# A small binder on the Corynebacterium translation initiation inhibitor

The target is a translation initiation inhibitor from Corynebacterium, and the binder is a single small protein chain.

Target sequence: MVAFDSDANIVGEGDIEAQTEQVFKNLQAVVEEAGGTINNIVSTTTYLADVTDAPVVNAARARYFTGEVLPTHTVIGVVALARPQFLVEISAVAYLGDL

Starting binder sequence: SLSEIRDFFTPVDGELREVAAIVGADGRLYVRIANADGRFVFRSSDERVPRDSDISLVSADPRFVRIRAGDRVFRFPKN

Predicted structure:
């Protein structure tokens, strides 16, 4: 997930905090559409254009993941993301148990 | 069962559009795609697949996004 809003506009150009917030909102929306909650996420991989932004992502994780056990967290610095405006991308795996 | 939120980038008019996909708790494939107006919309499959099905992008054109989940291919309208 990257920092597109619902109109497919890039949010928070040059602003890692705004982009990270939008990415978590998008992850939450997708998991909720699928019948889960944000706390069903068990694994995340975070791709950063600047790996020194990792503390910003860690702070957002603490706001969104409220369970006793946090998702696994891999952080990777990359040369580029799909567009030059993107500072962060997060991929995730959810555990959606039996009903 | 583990369900991966899969992200794909499809070129439209020289710009990439994000497609998000996951198999839900009910076994349906849920997608977030850009519609013809450029807004993101959610679509779901009519039929169910195993919740741990692999997801891949098959094709995207101006009218449809086609996604494989397990042995099934689903077509989602953009309009």
């Amino acid at each position: 997930m990257v920092a597109f809003d619902s109109d497919a506009n890039i949010v928070g150009e040059g602003d890692i905090e705004a982009q990270t917030e939008q990415v978590f909102k998008n992850l939450q929306a997708v998991v909720e559409e699928a019948g889960g909650t944000i706390n069903n996420i068990v694994s995340t991989t975070t791709y950063l254009a600047d790996v020194t932004d990792a503390p910003v992502v860690n702070a957002a994780r603490a706001r969104y993941f409220t369970g006793e056990v946090l998702p696994t967290h891999t952080v990777i610095g990359v040369v580029a993301l799909a567009r030059p405006q993107f500072l962060v991308e997060i991929s995730a795996v959810a555990y959606l148990g039996d009903l | 069962s583990l369900s991966e939120i899969r992200d794909f980038f499809t070129p439209v008019d020289g710009e990439l559009r994000e497609v998000a996909a996951i198999v839900g708790a009910d076994g349906r494939l849920y997608v977030r795609i850009a519609n013809a107006d450029g807004r993101f919309v959610f679509r779901s499959s009519d039929e169910r697949v195993p919740r741990d099905s692999d997801i891949s992008l098959v094709s995207a054109d101006p009218r449809f996004v086609r996604i494989r989940a397990g042995d099934r291919v689903f077509r989602f309208p953009k309009n």

Every structure, contact and change in binding described here is computed by a model; none of it has been measured in the lab.

## Strands 4 and 5 of the binder

The first mutant carries A34V. Binder residue 34 lies on strand 4, and the swap trades a very small nonpolar side chain for a somewhat larger one. Does the extra bulk help?

Result: A34V is favored by the calculation, and it becomes part of the parent sequence. The binder's Ala34 has no steady contact with the target, whereas Val34 just reaches the target's Ala8. Nearby, the binder's Arg17 no longer sits close to the target's Arg83, a pairing of like charges, though Phe40 gives up its contact with the target's Asp5. A modest gain in nonpolar contact may be what helps.

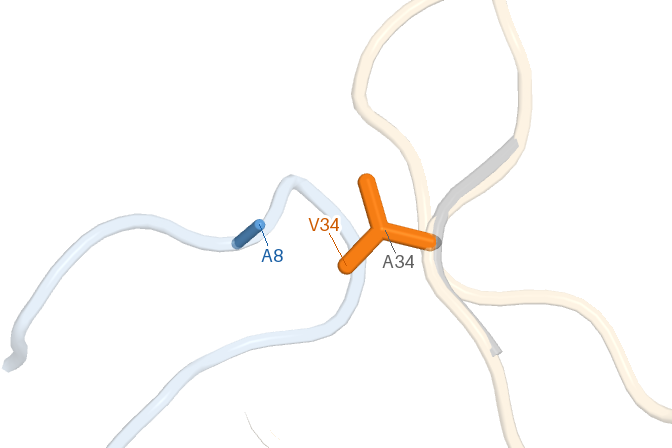
Close-up of A34V beside the target's Ala8, with the old side chain in gray, the new one in orange and the target in blue. Here and below, any dashes link polar atoms that lie close in one sampled model; the discussion ignores those that don't recur across predictions.

Next comes Y30N/F42H. Binder residue 30 is on strand 4 and residue 42 on strand 5. Both swaps replace an aromatic side chain with a more polar one. Can this part of the interface take the added polarity?

Result: predicted binding is greatly reduced, so the parent sequence stands. Tyr30 packs against the target's Glu33 and Ala34, while Asn30 only grazes them. Phe42 packs against the target's Ala29, Val30 and Glu33, and His42 keeps only Glu33. The binder's Arg32 gains a hydrogen bond to the target's Asn26, but that does not make up the difference. Loss of nonpolar contact is a likely cause, though the pair cannot be split into separate shares.

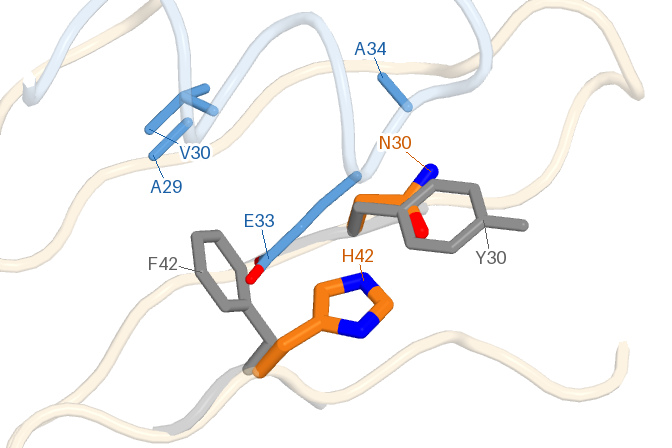
Close-up of Y30N and F42H beside the target's Ala29, Val30, Glu33 and Ala34.

## Strands 1 and 4

Binder residue 3 sits on strand 1. The mutant S3V replaces a small polar side chain with a branched nonpolar one. Is that an improvement on the parent sequence?

Result: S3V is strongly disfavored by the calculation and is not kept. Yet the contacts look healthy: the backbone hydrogen bond between binder residue 3 and the target's Ala94 survives, and Val3 adds packing on the target's Ala94 and Leu96. The one unfavorable sign is that the binder's Arg17 again lies near the target's Arg83. The contacts do not explain so large a drop.

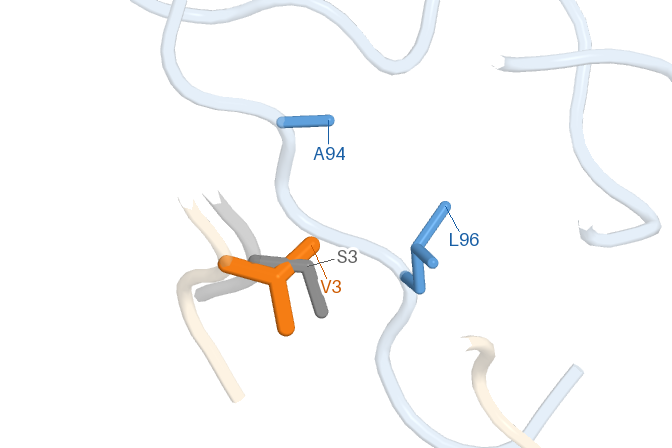
Close-up of S3V beside the target's Ala94 and Leu96.

The mutant P11N/Y30V changes two places. Binder residue 11 is on strand 2, where a rigid proline becomes a polar asparagine. On strand 4, Tyr30 becomes valine, which is smaller and nonpolar. What does the pair do?

Result: predicted binding is improved, and both swaps are carried forward. Residue 11 has no steady contact with the target before or after. Val30 keeps the packing on the target's Glu33 but gives up Ala34. Around it, the binder's Arg32 now packs on the target's Val30, and the binder's Val34 packs on Ala8. A smaller nonpolar side chain at residue 30 may let its neighbors settle closer, but this mutant alone cannot say which swap matters.

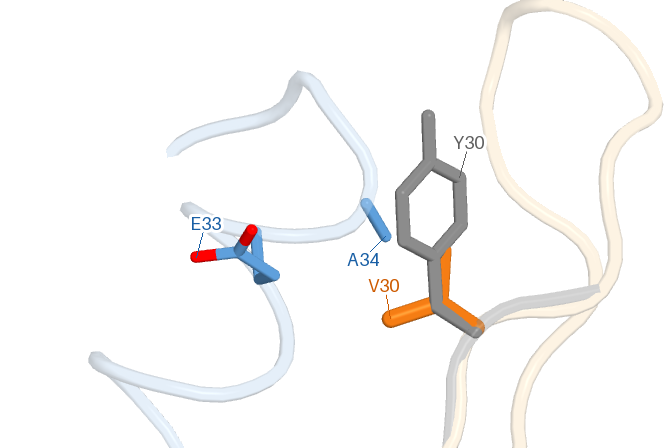
Close-up of Y30V beside the target's Glu33 and Ala34.

## The loops around residues 25 and 5

Binder residue 25 is in a loop. A25P keeps the side chain nonpolar but introduces proline's rigid ring. Does the loop accept it?

Result: A25P is strongly disfavored, and alanine stays. Ala25 shares a backbone hydrogen bond with the target's Ala34, and this disappears. Pro25 packs on the target's Leu96 and Leu99 instead, but the binder's Ile5 loses the target's Val30 and Phe40 loses Phe4. Proline's restricted backbone probably suits this loop poorly.

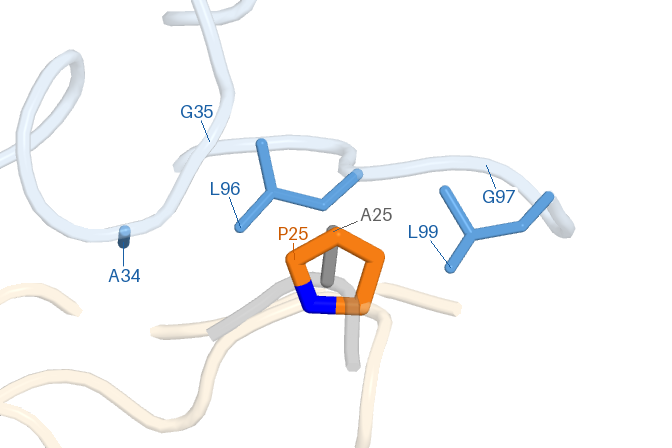
Close-up of A25P beside the target's Ala34, Gly35, Leu96, Gly97 and Leu99.

Now I5Q/G24M. Binder residue 5 is in a loop, where a nonpolar side chain becomes polar. Residue 24 is on strand 3, where glycine, with no side chain to speak of, becomes the long methionine. Can the parent sequence absorb both?

Result: predicted binding falls sharply, and neither swap is kept. In the parent sequence, Ile5 packs on the target's Val30 and shares a backbone hydrogen bond with Ala92, while Gly24 makes only slight contact with Ala34 and Leu96. The model cannot place this mutant reliably on the target, so there are no new contacts to read. Polarity at residue 5 and bulk at residue 24 are both plausible problems.

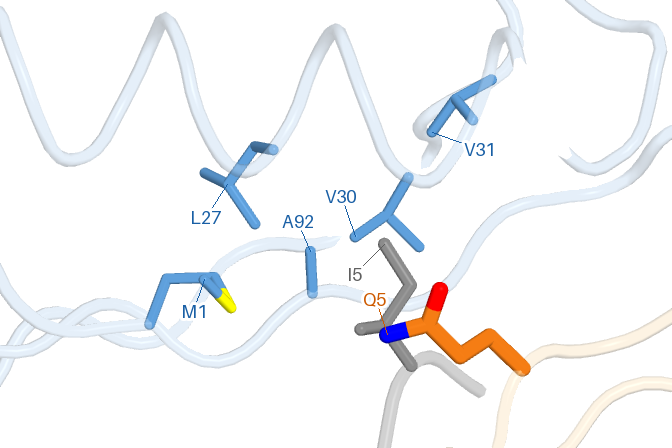
Close-up of I5Q beside the target's Met1, Leu27, Val30, Val31 and Ala92.

## Strands 1, 2 and 4

S1R/S3T changes two serines on strand 1 of the binder. Residue 1 becomes long and positively charged; residue 3 stays polar but gains a methyl group. Is either the parent's pair or this one preferred?

Result: the mutant is disfavored by the calculation, and both serines remain. Arg1 keeps the backbone hydrogen bond with the target's Leu96 but not the one with Gly97. Thr3 keeps its backbone hydrogen bond with Ala94 and adds packing on Ala94 and Leu96. The binder's Arg51 also gains a hydrogen bond to the backbone of Leu96. With contacts both gained and lost, the cause stays unclear.

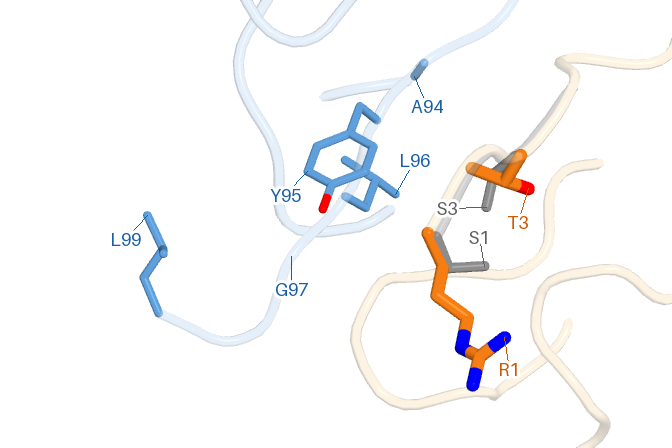
Close-up of S1R and S3T beside the target's Ala94, Tyr95, Leu96, Gly97 and Leu99.

I5V/D7E looks conservative. In the loop, residue 5 stays branched and nonpolar but becomes smaller. On strand 2, residue 7 keeps its negative charge on a longer side chain. Are such mild swaps tolerated?

Result: they are not, according to the calculation, which puts the mutant far below the parent sequence. Val5 still packs on the target's Val30 and keeps the backbone hydrogen bond with Ala92. Glu7, like Asp7, hydrogen-bonds to the backbone of the target's Met1, packs on that residue and lies near the like-charged Glu89. The contacts therefore give no explanation, and the swaps cannot be judged separately.

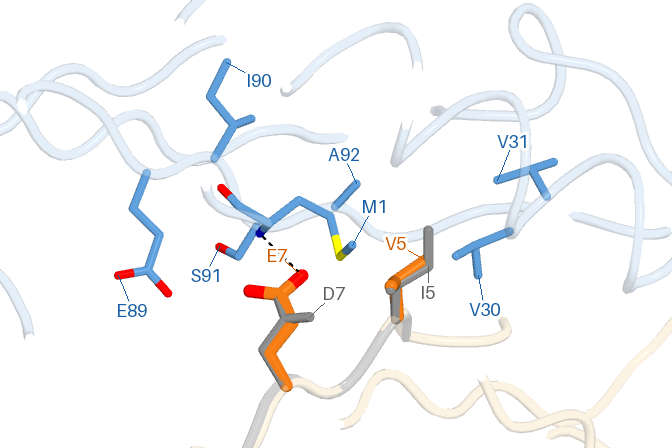
Close-up of I5V and D7E beside the target's Met1, Val30, Val31, Glu89, Ile90, Ser91 and Ala92.

S3I/V30N pairs a larger nonpolar side chain on strand 1 with a polar one on strand 4. How does the binder fare with both?

Result: predicted binding is much weaker, and the parent sequence keeps Ser3 and Val30. Ser3 contributes a backbone hydrogen bond with the target's Ala94, and the binder's Val30 packs on Glu33. The mutant's placement on the target is too uncertain to show what replaces them. Asparagine's polarity could be a poor match at residue 30, but the isoleucine may share the blame.

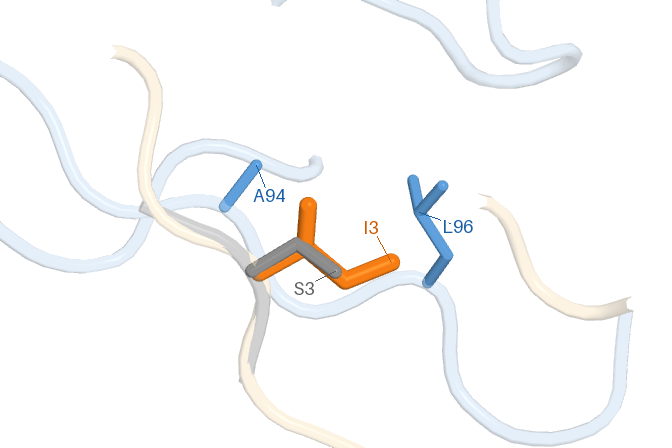
Close-up of S3I beside the target's Ala94 and Leu96.

## Residues 25, 3 and 1

Binder residue 25 is tested with A25R, which puts a long, positively charged side chain in the loop. Does the added reach pay off?

Result: predicted binding is essentially unchanged, so the parent sequence keeps Ala25. Arg25 retains the backbone hydrogen bond with the target's Ala34. Its side chain also hydrogen-bonds to the backbone of Gly35 and Leu96 and packs on both. Meanwhile, the binder's Ser1 loses its backbone hydrogen bond with Leu96. That loss may offset the new contacts.

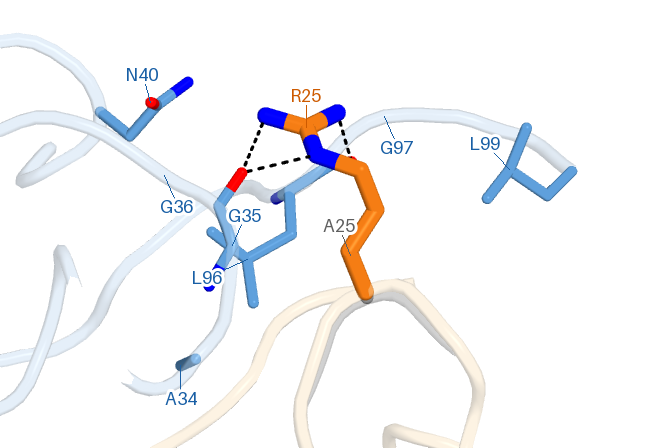
Close-up of A25R beside the target's Ala34, Gly35, Gly36, Asn40, Leu96, Gly97 and Leu99.

S3V/D46S joins a nonpolar swap on strand 1 to one in a distant loop, where a negative charge is replaced by a small neutral side chain. The parent sequence now contains Asn11, Val30 and Val34. What does the pair do here?

Result: this mutant is favored, and both swaps join the parent sequence. Val3 keeps the backbone hydrogen bond with the target's Ala94 and packs on Ala94 and Leu96. Residue 46 has no steady contact in either form. S3V alone fared badly earlier, with the same direct contacts. Since then the background has changed, and D46S has come along too, so the contacts cannot tell us which difference matters.

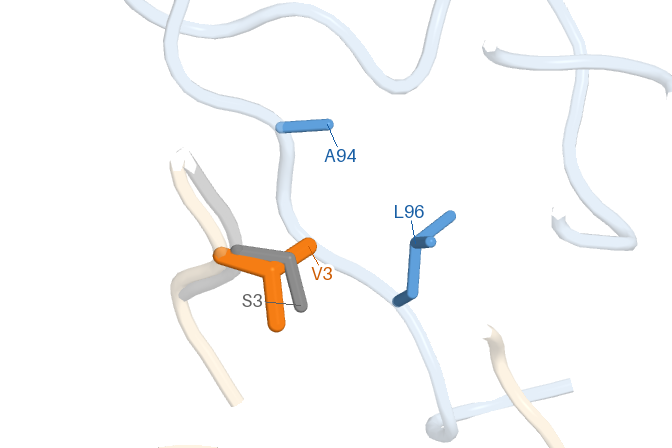
Close-up of S3V beside the target's Ala94 and Leu96.

S1L/D7V makes two positions nonpolar: residue 1 on strand 1 and residue 7 on strand 2. Does greasier mean tighter here?

Result: the calculation strongly disfavors the mutant, and the parent sequence is untouched. Leu1 keeps the backbone hydrogen bond with the target's Leu96 and gains one with Gly97. At residue 7, the aspartate's hydrogen bond to the backbone of Met1 gives way to valine packing on Met1. Valine's side chain cannot form a hydrogen bond, which may be costly, although S1L could also contribute.

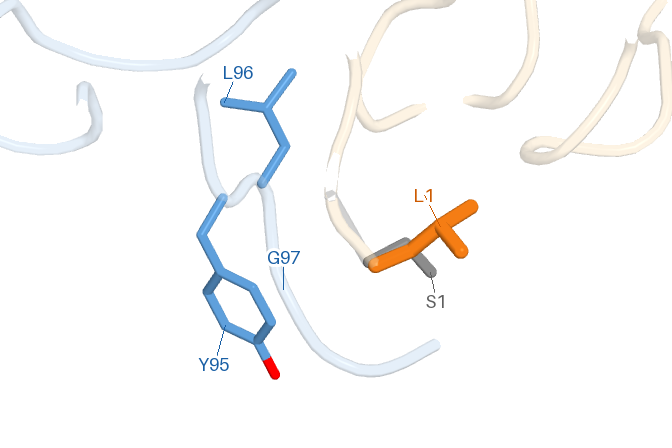
Close-up of S1L beside the target's Tyr95, Leu96 and Gly97.

## Residues 30, 5 and 18

V30Y puts the large aromatic side chain back on strand 4 of the binder, this time as a lone swap. Is tyrosine or valine preferred now?

Result: valine, by a wide margin; predicted binding is greatly reduced with tyrosine. Val30 packs on the target's Glu33, while Tyr30 packs on both Glu33 and Ala34. More contact does not bring a better prediction here. Tyrosine may simply be too bulky for the present arrangement.

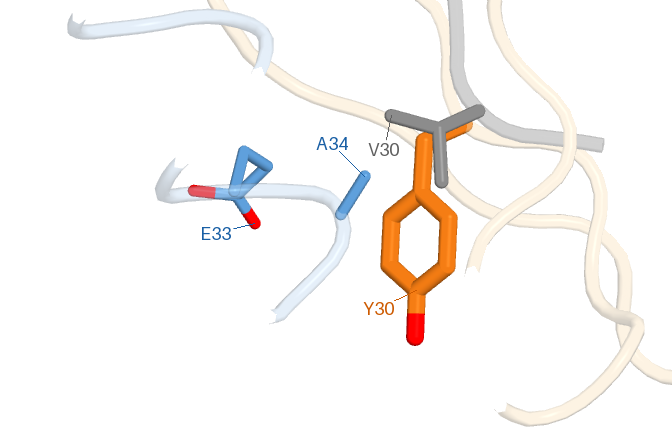
Close-up of V30Y beside the target's Glu33 and Ala34.

I5G strips the side chain from loop residue 5 of the binder and changes nothing else. How much does that side chain matter?

Result: a great deal, since predicted binding drops steeply. Ile5 packs on the target's Val30 and has a backbone hydrogen bond with Ala92. With glycine, the model has no reliable placement for the binder. Removing the nonpolar side chain probably costs needed packing, and glycine's flexibility may add to the trouble.

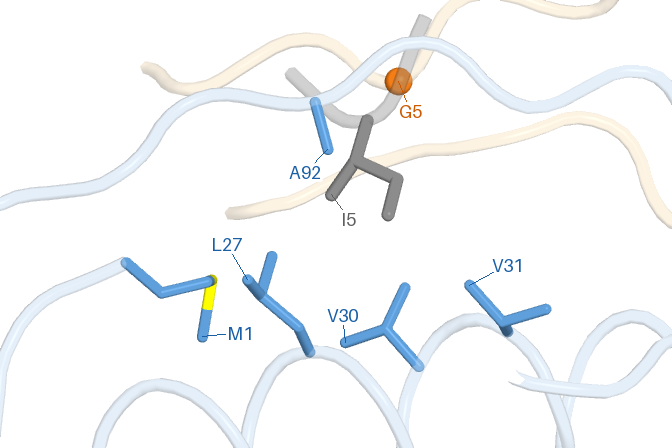
Close-up of I5G beside the target's Met1, Leu27, Val30, Val31 and Ala92.

E18I swaps a charged side chain for a nonpolar one on strand 3 of the binder. Would this surface rather have the isoleucine?

Result: no, the swap is strongly disfavored, and Glu18 stays. The glutamate packs on the target's Met1 and Phe4, and its side chain hydrogen-bonds to the backbone of Val2. The mutant has no dependable modelled position from which to read new contacts. Isoleucine cannot supply that side-chain hydrogen bond, a likely part of the cost.

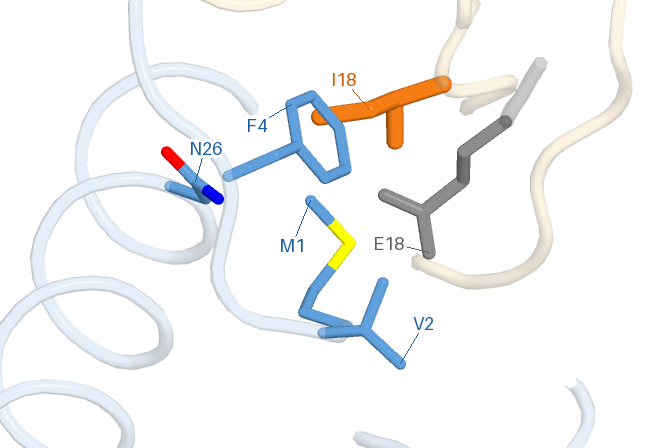
Close-up of E18I beside the target's Met1, Val2, Phe4 and Asn26.

I5L/E18D keeps the character of both positions. Residue 5 remains nonpolar with a different shape, and residue 18 remains negative but shorter. Is character enough?

Result: not quite; predicted binding is reduced, and the parent sequence is retained. Leu5 still packs on the target's Val30, adds Met1 and keeps the backbone hydrogen bond with Ala92. Asp18 holds on to Phe4 but loses Met1 and the hydrogen bond to the backbone of Val2. Its shorter reach may explain that loss, but the effect of I5L remains mixed in.

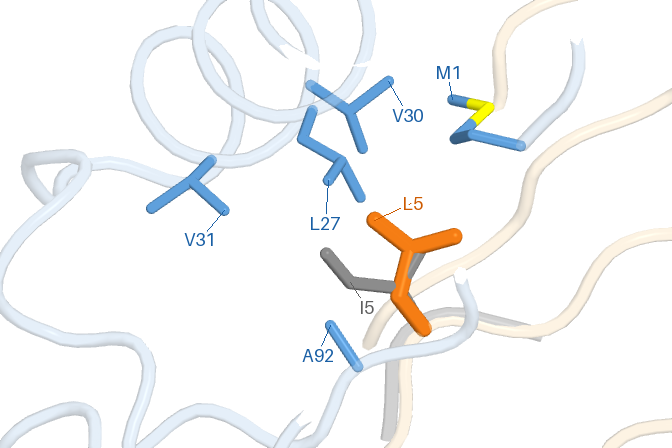
Close-up of I5L beside the target's Met1, Leu27, Val30, Val31 and Ala92.

## Residues 5, 39, 1, 25, 17 and 18

I5R/R39Y moves charge around. Loop residue 5 gains a positive side chain, while residue 39 on strand 5 loses one and becomes aromatic. Can the interface adapt?

Result: the prediction is far poorer, and neither swap is kept. Ile5 has its packing on the target's Val30 and its backbone hydrogen bond with Ala92; Arg39 forms a salt bridge with the target's Asp7. No trustworthy arrangement of the mutant emerges. Tyrosine cannot replace a salt bridge, and arginine is a poor substitute for nonpolar packing, so either swap could be harmful.

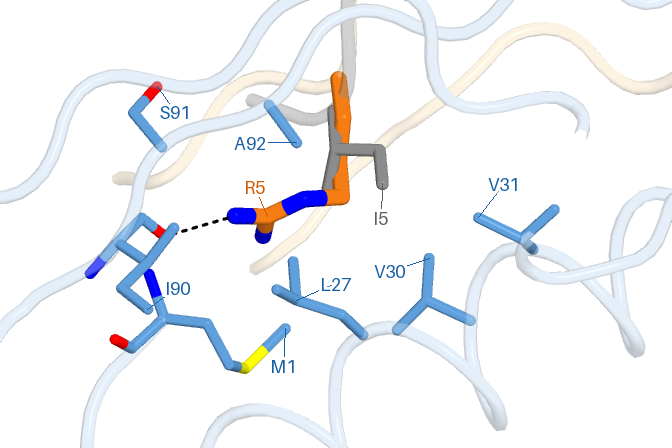
Close-up of I5R beside the target's Met1, Leu27, Val30, Val31, Ile90, Ser91 and Ala92.

S1Y/A25Y adds two large aromatic side chains, one on strand 1 and one in the loop at residue 25. Do they find useful places on the target?

Result: they find contacts, but predicted binding is greatly reduced. Tyr1 keeps the backbone hydrogen bond with the target's Leu96, gains one with Gly97 and packs on Leu96 and Leu99. Tyr25 keeps the backbone hydrogen bond with Ala34 and trades packing on Gly35 for Leu96. These contacts do not account for the result, and the two swaps cannot be separated.

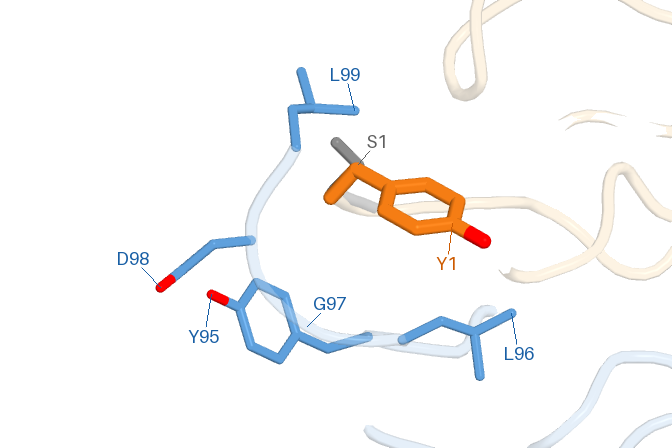
Close-up of S1Y beside the target's Tyr95, Leu96, Gly97, Asp98 and Leu99.

R17L/E18S removes two neighboring charges on strand 3 of the binder. Are they dispensable?

Result: together they are not, and the mutant is strongly disfavored. Arg17 makes only a slight contact with the target's Ala8, and Leu17 has no steady one. Ser18 still packs on Phe4 but loses Met1 and the hydrogen bond to the backbone of Val2. Elsewhere, the binder's Ile5 loses the target's Val30, and Arg39 loses its salt bridge with Asp7. Serine's short side chain may fail to do glutamate's job, though R17L may also play a part.

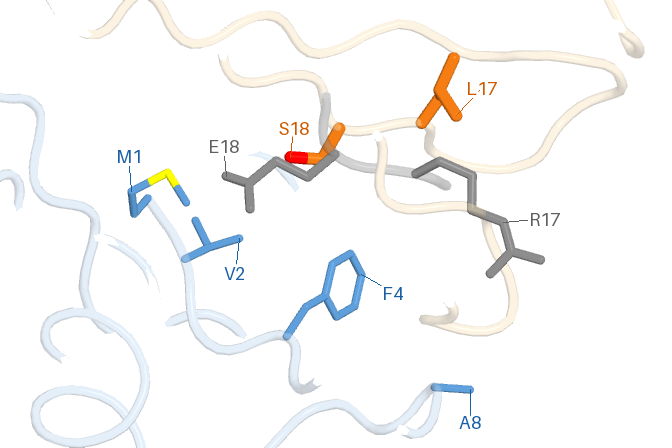
Close-up of R17L and E18S beside the target's Met1, Val2, Phe4 and Ala8.

## The resulting design

The best design overall is the parent sequence that contains S3V, P11N, Y30V, A34V and D46S. Its predicted binding is far better than that of the starting design, and its modelled interface is confident.

Final binder sequence: SLVEIRDFFTNVDGELREVAAIVGADGRLVVRIVNADGRFVFRSSSERVPRDSDISLVSADPRFVRIRAGDRVFRFPKN

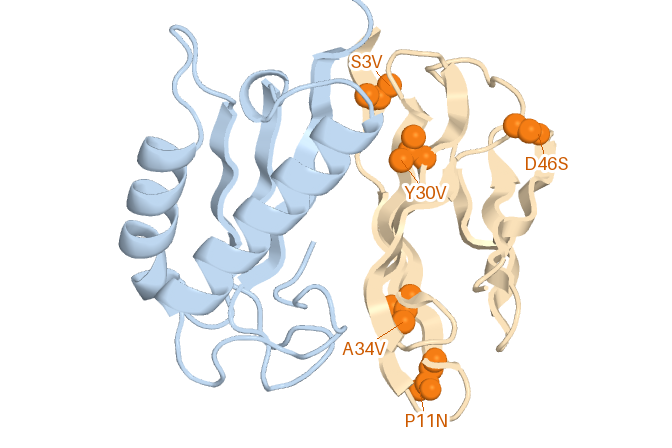
The whole final complex, with the target in pale blue, the binder in pale orange and the side chains that differ from the start as orange spheres.

## What this target wants from a binder

The predictions favor a nonpolar side chain at binder residue 5, next to the target's Val30. Isoleucine is the best tried. Glycine alone is very costly, and valine, leucine, glutamine and arginine all appear in poorer mutants, though always with a second swap.

At residue 18, they favor glutamate, which packs on the target's Met1 and Phe4 and hydrogen-bonds to the backbone of Val2. Isoleucine alone is strongly disfavored; aspartate and serine also do worse, in company. Asp7, with its hydrogen bond to the backbone of Met1, and Arg39, with its salt bridge to the target's Asp7, are worth keeping, although neither was tested alone.

On strand 4, small nonpolar side chains do well. Valine at residue 34 helps by itself, and valine at residue 30 clearly beats tyrosine in the later background. Asparagine at residue 30 appears only in poor pairs. On strand 5, Phe42 packs on the target's Ala29, Val30 and Glu33; histidine there belongs to one of those pairs.

Residue 3 calls for caution: valine is unfavorable in one background and part of a favorable pair in another. At residue 25, alanine or arginine serves about equally well, while proline should be avoided. Replacements for Ser1 never help, but each was tried with another swap.

More contacts do not guarantee a better prediction. The safer course is to keep the nonpolar packing and the specific hydrogen bonds, and to test bulky additions one at a time.